A glutamine in the middle of a helix faced the nanobody in this run, flanked by nonpolar side chains, with acidic residues toward the edges of the site. It belongs to the target, an unannotated protein from an unclassified Rathayibacter, or possibly one domain of that protein.

Target: MGNVLGDLTLDLGWTPFLVESDVLSGWPELVGPDIAERTTAEGIADGTLTVLCESTAWATQLRMLGPEILTRLRAAFPEADITALKFRGPDQPSWKHGIRSVPGRGPRDTFG

Starting nanobody: QVQLVESGGGLVQAGGSLRLSCAASGSVFSSGVIGWYRQAPGKQRELVAAINYKDDTDYADSVKGRFTLSRDNAKNTVYLQMNSLKPEDTAVYYCNVLSFSSYWGQGTQVTVSS

All structures and effects described here were computed, so they are plausible but unverified predictions. Numbering is sequential along each chain and follows no antibody scheme.

At the start, that glutamine, target Q61, hydrogen-bonded to binder Y37, N96 and the backbone of V33. The binder's framework lay against target A57 and T60, CDR2 covered M64, and CDR3 reached toward D34. Every substitution was made in the binder, and each mutant was compared with the reference, the best design so far.

## Mutant 1: V33Q/K54V/D58R/S102K

Binder V33 packed on target Q61, M64 and L65, D58 rested on T60, and S102 met D34, while K54 had no steady partner. For this mutant, predicted affinity declined sharply. No reliable pose emerged. Putting polar glutamine against nonpolar M64 and L65 may have been costly, but any of the four substitutions could have contributed.

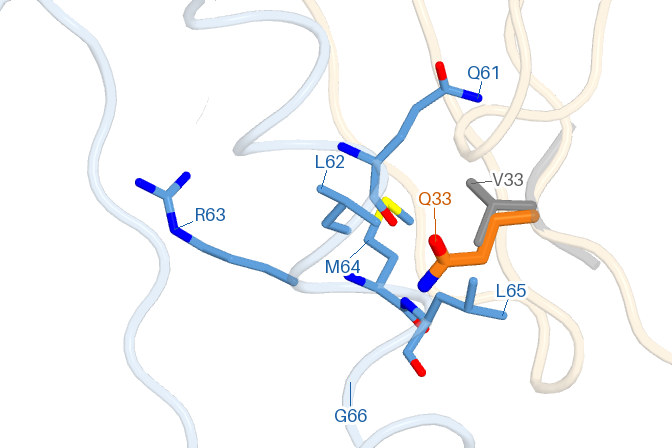
V33Q overlaid on the earlier pose near target Q61, M64 and L65, with the old side chain gray, the new one orange and target residues blue. These views use one predicted model apiece and draw its polar contacts as dashes; the description keeps to bonds found in a majority of the models.

## Mutant 2: G35V/N52T/D58E/S101D

Binder N52 lay on target M64 and hydrogen-bonded to its backbone, D58 touched T60, and G35 and S101 only grazed Q61 and D34, respectively. Given these substitutions, the nanobody was expected to bind far worse. It could not be placed with confidence. Valine may have crowded Q61, or the new aspartate may have repelled target D34.

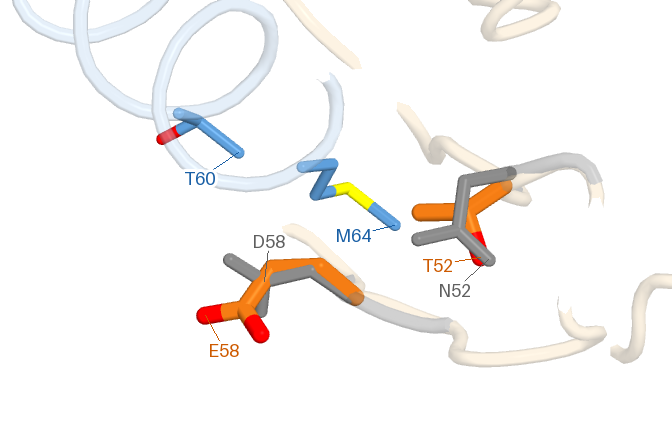
D58E and N52T overlaid on the earlier pose, beside target T60 and M64.

## Mutant 3: Y53N/L98I/S99R/F100W

Binder Y53 hydrogen-bonded to target E68, and S99 brushed I35 and L65. L98 packed on target I35, W58, Q61 and L62, and F100 on V31, E68, I69 and R72. The mutant was predicted to bind less strongly than the reference.

R99 formed a salt bridge with E68 and W100 kept the phenylalanine's partners. However, N53 disengaged, I98 traded I35 for L65, and Y37 stopped packing on Q61. The new ion pair apparently could not offset the other changes.

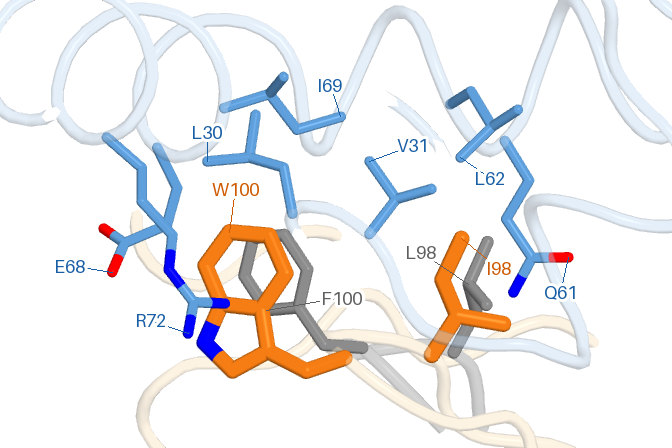
F100W and L98I among target V31, Q61, L62, E68, I69 and R72.

## Mutant 4: V33I/I51Y/D56P/F100Y

Binder V33 and F100 were both well packed, whereas I51 and D56 hardly reached target M64. The computed result was much weaker binding. With no dependable pose, I can only suspect crowding by the larger side chains or distortion of CDR2 by proline.

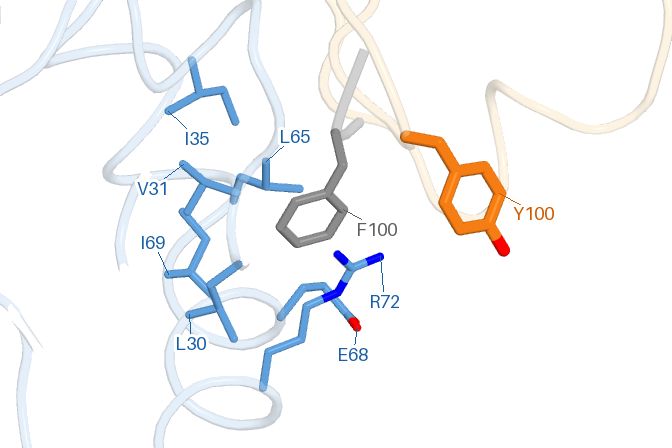
F100Y overlaid on the earlier pose, near target V31, E68, I69 and R72.

## Mutant 5: F100W

This substitution alone enlarged the binder ring lying between target V31, E68, I69 and R72. The predicted verdict was severe impairment. The pose shifted, W100 lost V31, and binder Y53 lost its hydrogen bond to E68. Tryptophan had kept all four partners in mutant 3, so it can fit, but perhaps only when its neighbours adjust.

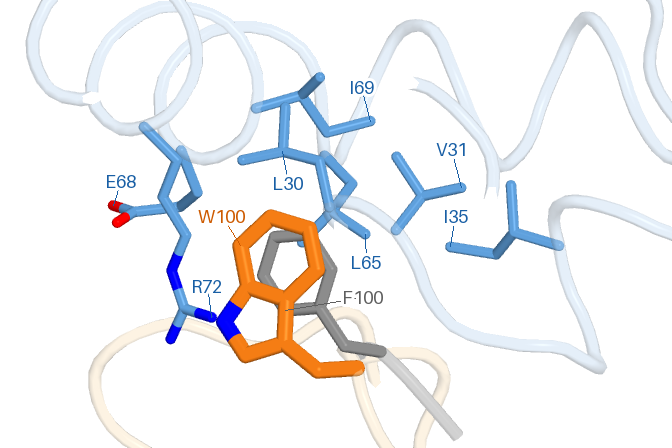
F100W with target V31, L65, E68, I69 and R72.

## Mutant 6: D56V

Binder D56, in CDR2, made only glancing contact with target M64. Carrying valine there, the nanobody was greatly impaired in modelled binding. No convincing pose remained, which so small a contact does not explain. The aspartate may help shape the loop.

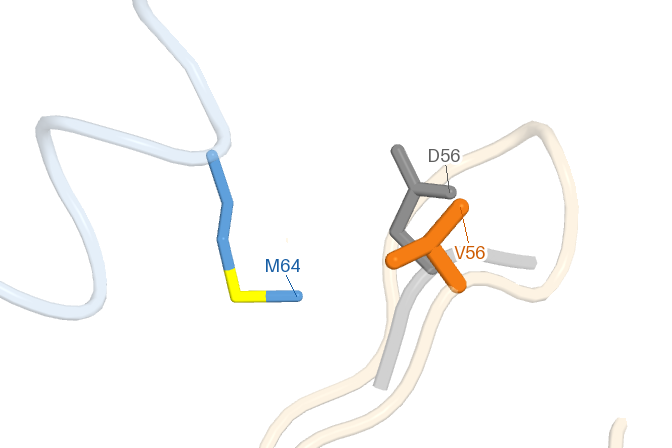
D56V overlaid on the earlier pose, beside target M64.

## Mutant 7: Y53R

Binder Y53 both packed on and hydrogen-bonded to target E68. With arginine, predicted affinity fell steeply. Although the charge should suit a glutamate, the complex had no trustworthy pose. Perhaps the long side chain could not be accommodated from this position.

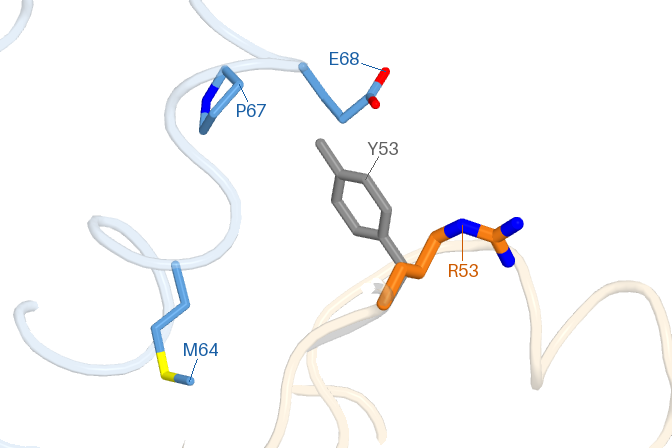
Y53R overlaid on the earlier pose, near target M64, P67 and E68.

## Mutant 8: I34F

Binder I34, in CDR1, scarcely touched target Q61. Given phenylalanine, the nanobody was expected to bind better, and this mutant became the reference. F34 was just as marginal to the interface, so the contacts do not explain the gain. It may have improved packing within the nanobody beneath the loops.

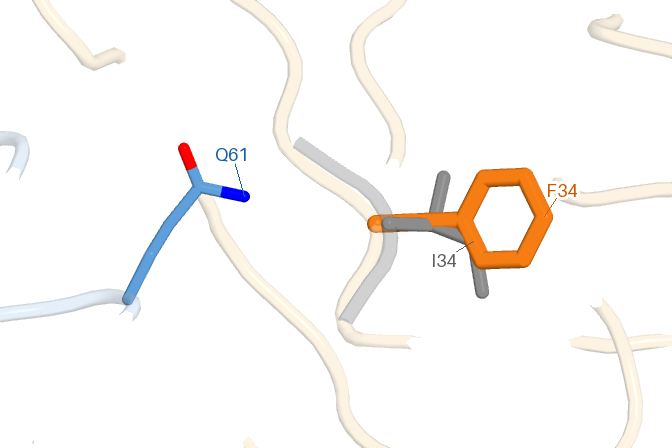
I34F and target Q61.

## Mutant 9: K54R

Binder K54 still had no consistent partner on the target. The mutant was predicted to bind about as strongly as the reference, and was not kept. R54 reached target P67, but that packing alone seemed to be worth little.

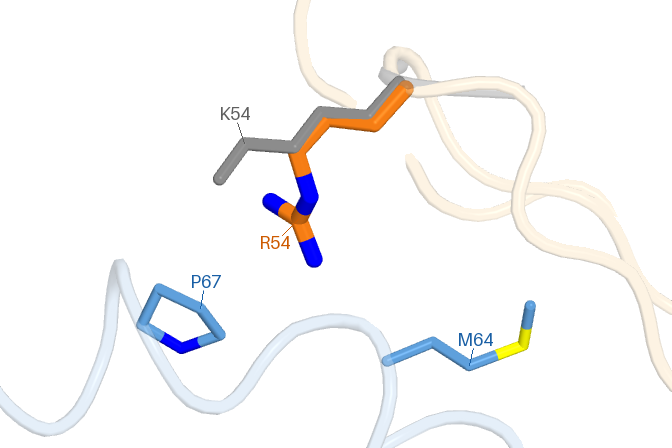
K54R beside target M64 and P67.

## Mutant 10: S31V/F34W/N52M/L98F

Binder S31 and F34 skimmed target L65 and Q61, respectively. N52 lay on M64, and L98 sat among I35, W58, Q61, L62 and L65. Computed binding was far weaker, with no reliable pose. All four side chains grew, and phenylalanine may have overfilled the space around L98.

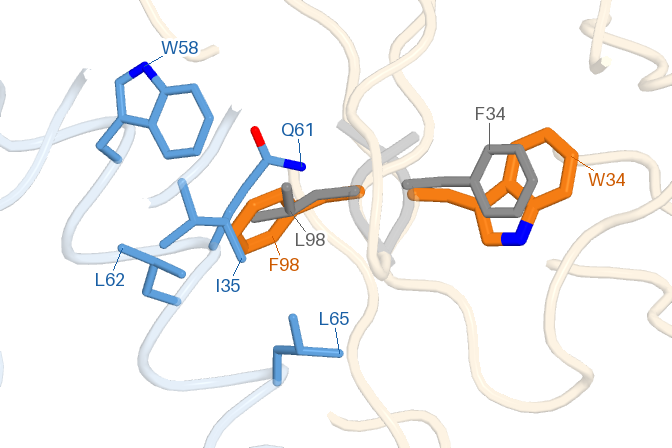
L98F and F34W overlaid on the earlier pose, near target I35, W58, Q61, L62 and L65.

## Mutant 11: S31T/Y53S/K54R/S101R

In the reference, binder S31, Y53 and S101 only brushed target L65, E68 and D34, respectively, and K54 was unengaged. The predicted verdict was improvement, and all four substitutions were carried into the new reference.

R54 now formed a salt bridge with E68, hydrogen-bonded to the M64 backbone and packed on P67, while R101 paired with target D34. T31 and S53 stayed peripheral, and L98 lost L65. Charge pairing at both edges is a plausible explanation, though no substitution can be credited alone. Since K54R by itself had changed little, the smaller S53 may have opened its path to E68.

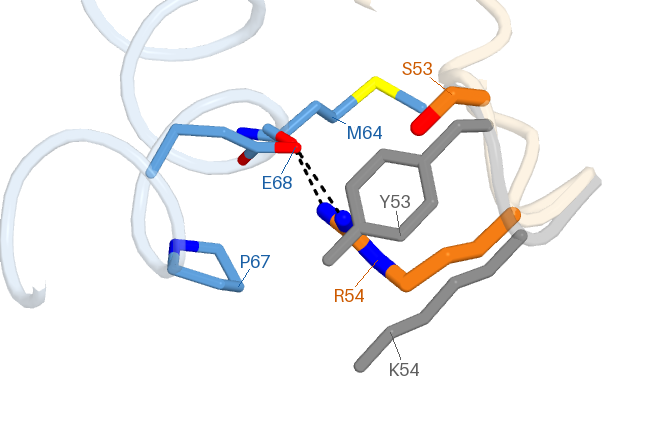
K54R and Y53S with target M64, P67 and E68.

## Mutant 12: T31V/F34G/I51F/R54Y

Binder R54 engaged target M64, P67 and E68, whereas T31, F34 and I51 made only faint contacts. Relative to the reference, this mutant was impaired in modelled binding. Y54 retained only P67 and G34 had no steady partner. Binder V33 lost its backbone bond to Q61, A50 left M64, and L98 exchanged L62 for L65. Losing the salt bridge and the ring supporting CDR1 could both have mattered.

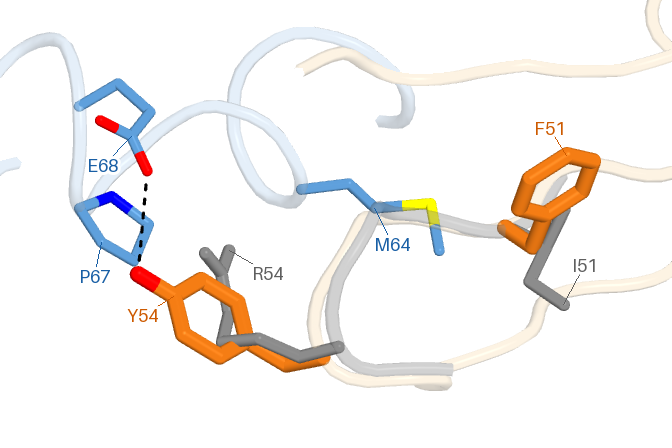
R54Y and I51F near target M64, P67 and E68.

## Mutant 13: V33Q/G35S/F100K/S102D

Binder V33 and G35 bordered target Q61, F100 occupied its patch by V31 and I69, and S102 held D34. Predicted affinity dropped heavily.

Polar contacts actually multiplied: Q33 and S35 hydrogen-bonded to Q61, K100 bonded to the E29 backbone, and D102 paired with target R108. But the pose shifted, K100 kept only V31 of the ring's partners, and binder Y37 and L47 left A57, with L47 also leaving T60. The new bonds were probably poor compensation for the lost packing.

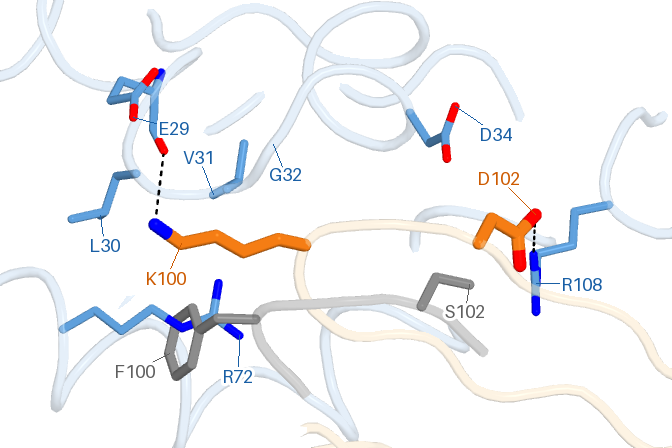
F100K and S102D with target E29, V31, D34 and R108.

## Mutant 14: G35Y

Binder G35 lay just within reach of target Q61. Given tyrosine, the nanobody was expected to bind much worse. Y35 packed on Q61 and bonded to its backbone, but the pose moved. Despite some gains elsewhere, binder V33 lost its hold on Q61 and Y37 left A57. The absence of a side chain here probably lets the helix sit close.

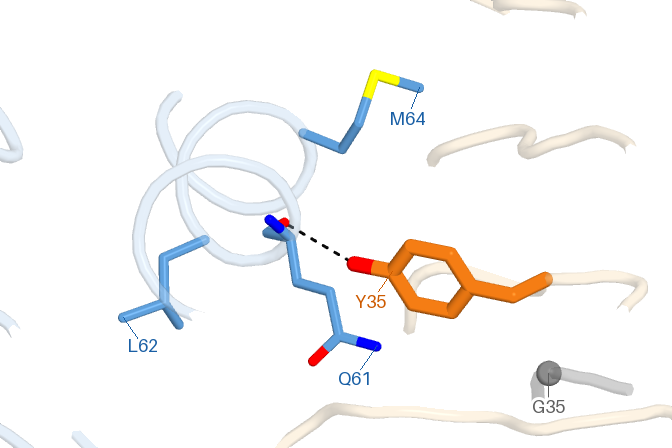
G35Y against target Q61, L62 and M64.

## Mutant 15: I51M/R54F/N96L/L98I

Binder I51 grazed target M64, R54 paired with E68, N96 hydrogen-bonded to Q61, and L98 packed beside it. The mutant was predicted to bind far less strongly, and no credible pose was found. Phenylalanine and leucine cannot make the polar contacts of R54 and N96, a likely but unisolated cause.

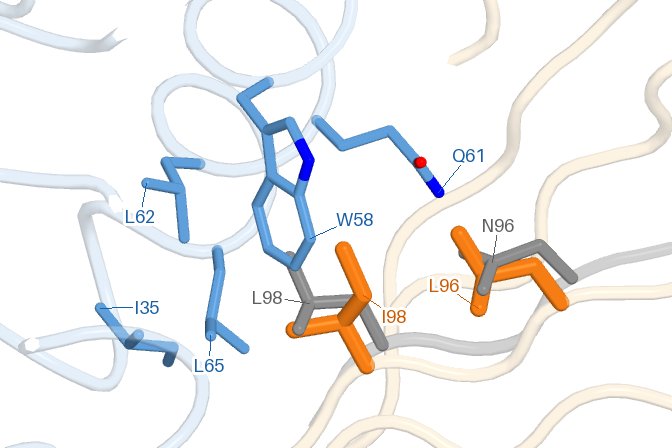
L98I and N96L overlaid on the earlier pose, near target I35, W58, Q61 and L62.

## Mutant 16: F100D

Binder F100 still packed on target V31, E68, I69 and R72. Computed binding with aspartate was much weaker. D100 merely skimmed V31 and G32, and although L98 regained L65, no salt bridge formed with R72. A short, charged side chain presumably left this patch uncovered.

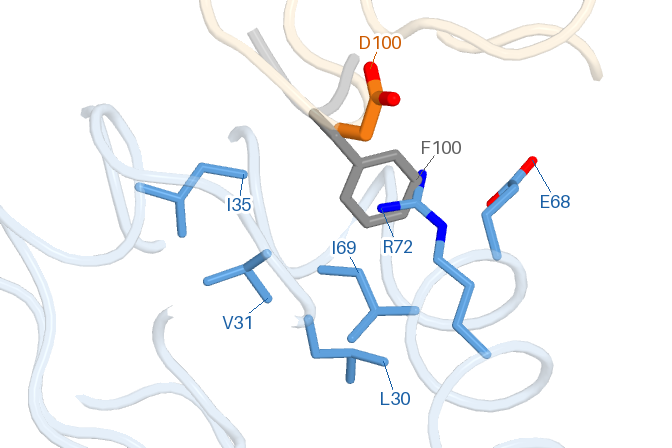
F100D among target V31, E68, I69 and R72.

## What this target wants

The best design was mutant 11, carrying S31T/I34F/Y53S/K54R/S101R relative to the start. Its predicted binding was far better than the starting nanobody's, and its interface was modelled with confidence.

Final nanobody: QVQLVESGGGLVQAGGSLRLSCAASGSVFSTGVFGWYRQAPGKQRELVAAINSRDDTDYADSVKGRFTLSRDNAKNTVYLQMNSLKPEDTAVYYCNVLSFRSYWGQGTQVTVSS

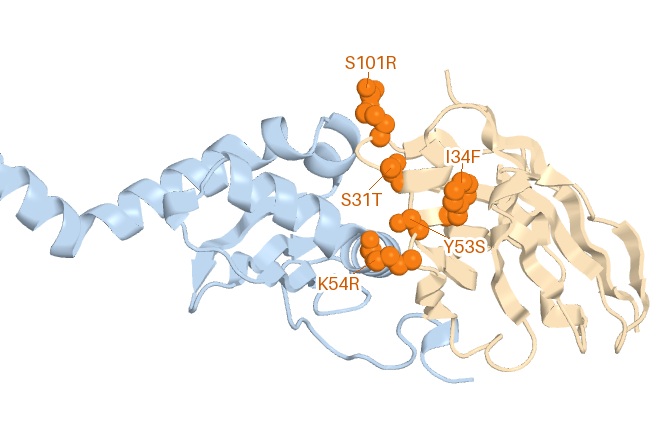
The final complex, with the target pale blue, the binder pale orange and the side chains that differ from the start as orange spheres.

The predictions favor a close fit around target Q61, with hydrogen bonds from binder Y37, N96 and the V33 backbone, and glycine at binder position 35 to leave room. Around that centre they favor nonpolar packing: binder L47 on target A57 and T60, V33 and A50 on M64, L98 by I35 and L62, and F100 by V31 and I69. Binder N52 and S102 add hydrogen bonds at target M64 and D34.

At the edges, they favor arginines at binder positions 54 and 101, facing target E68 and D34, in a combination that included a small residue at 53. Binder F34 and D56 were also preferred despite their minimal contact. The predictions argue against bulk at binder position 35, tryptophan or a charge at 100, arginine at 53, and new polar contacts that come at the expense of the existing packing.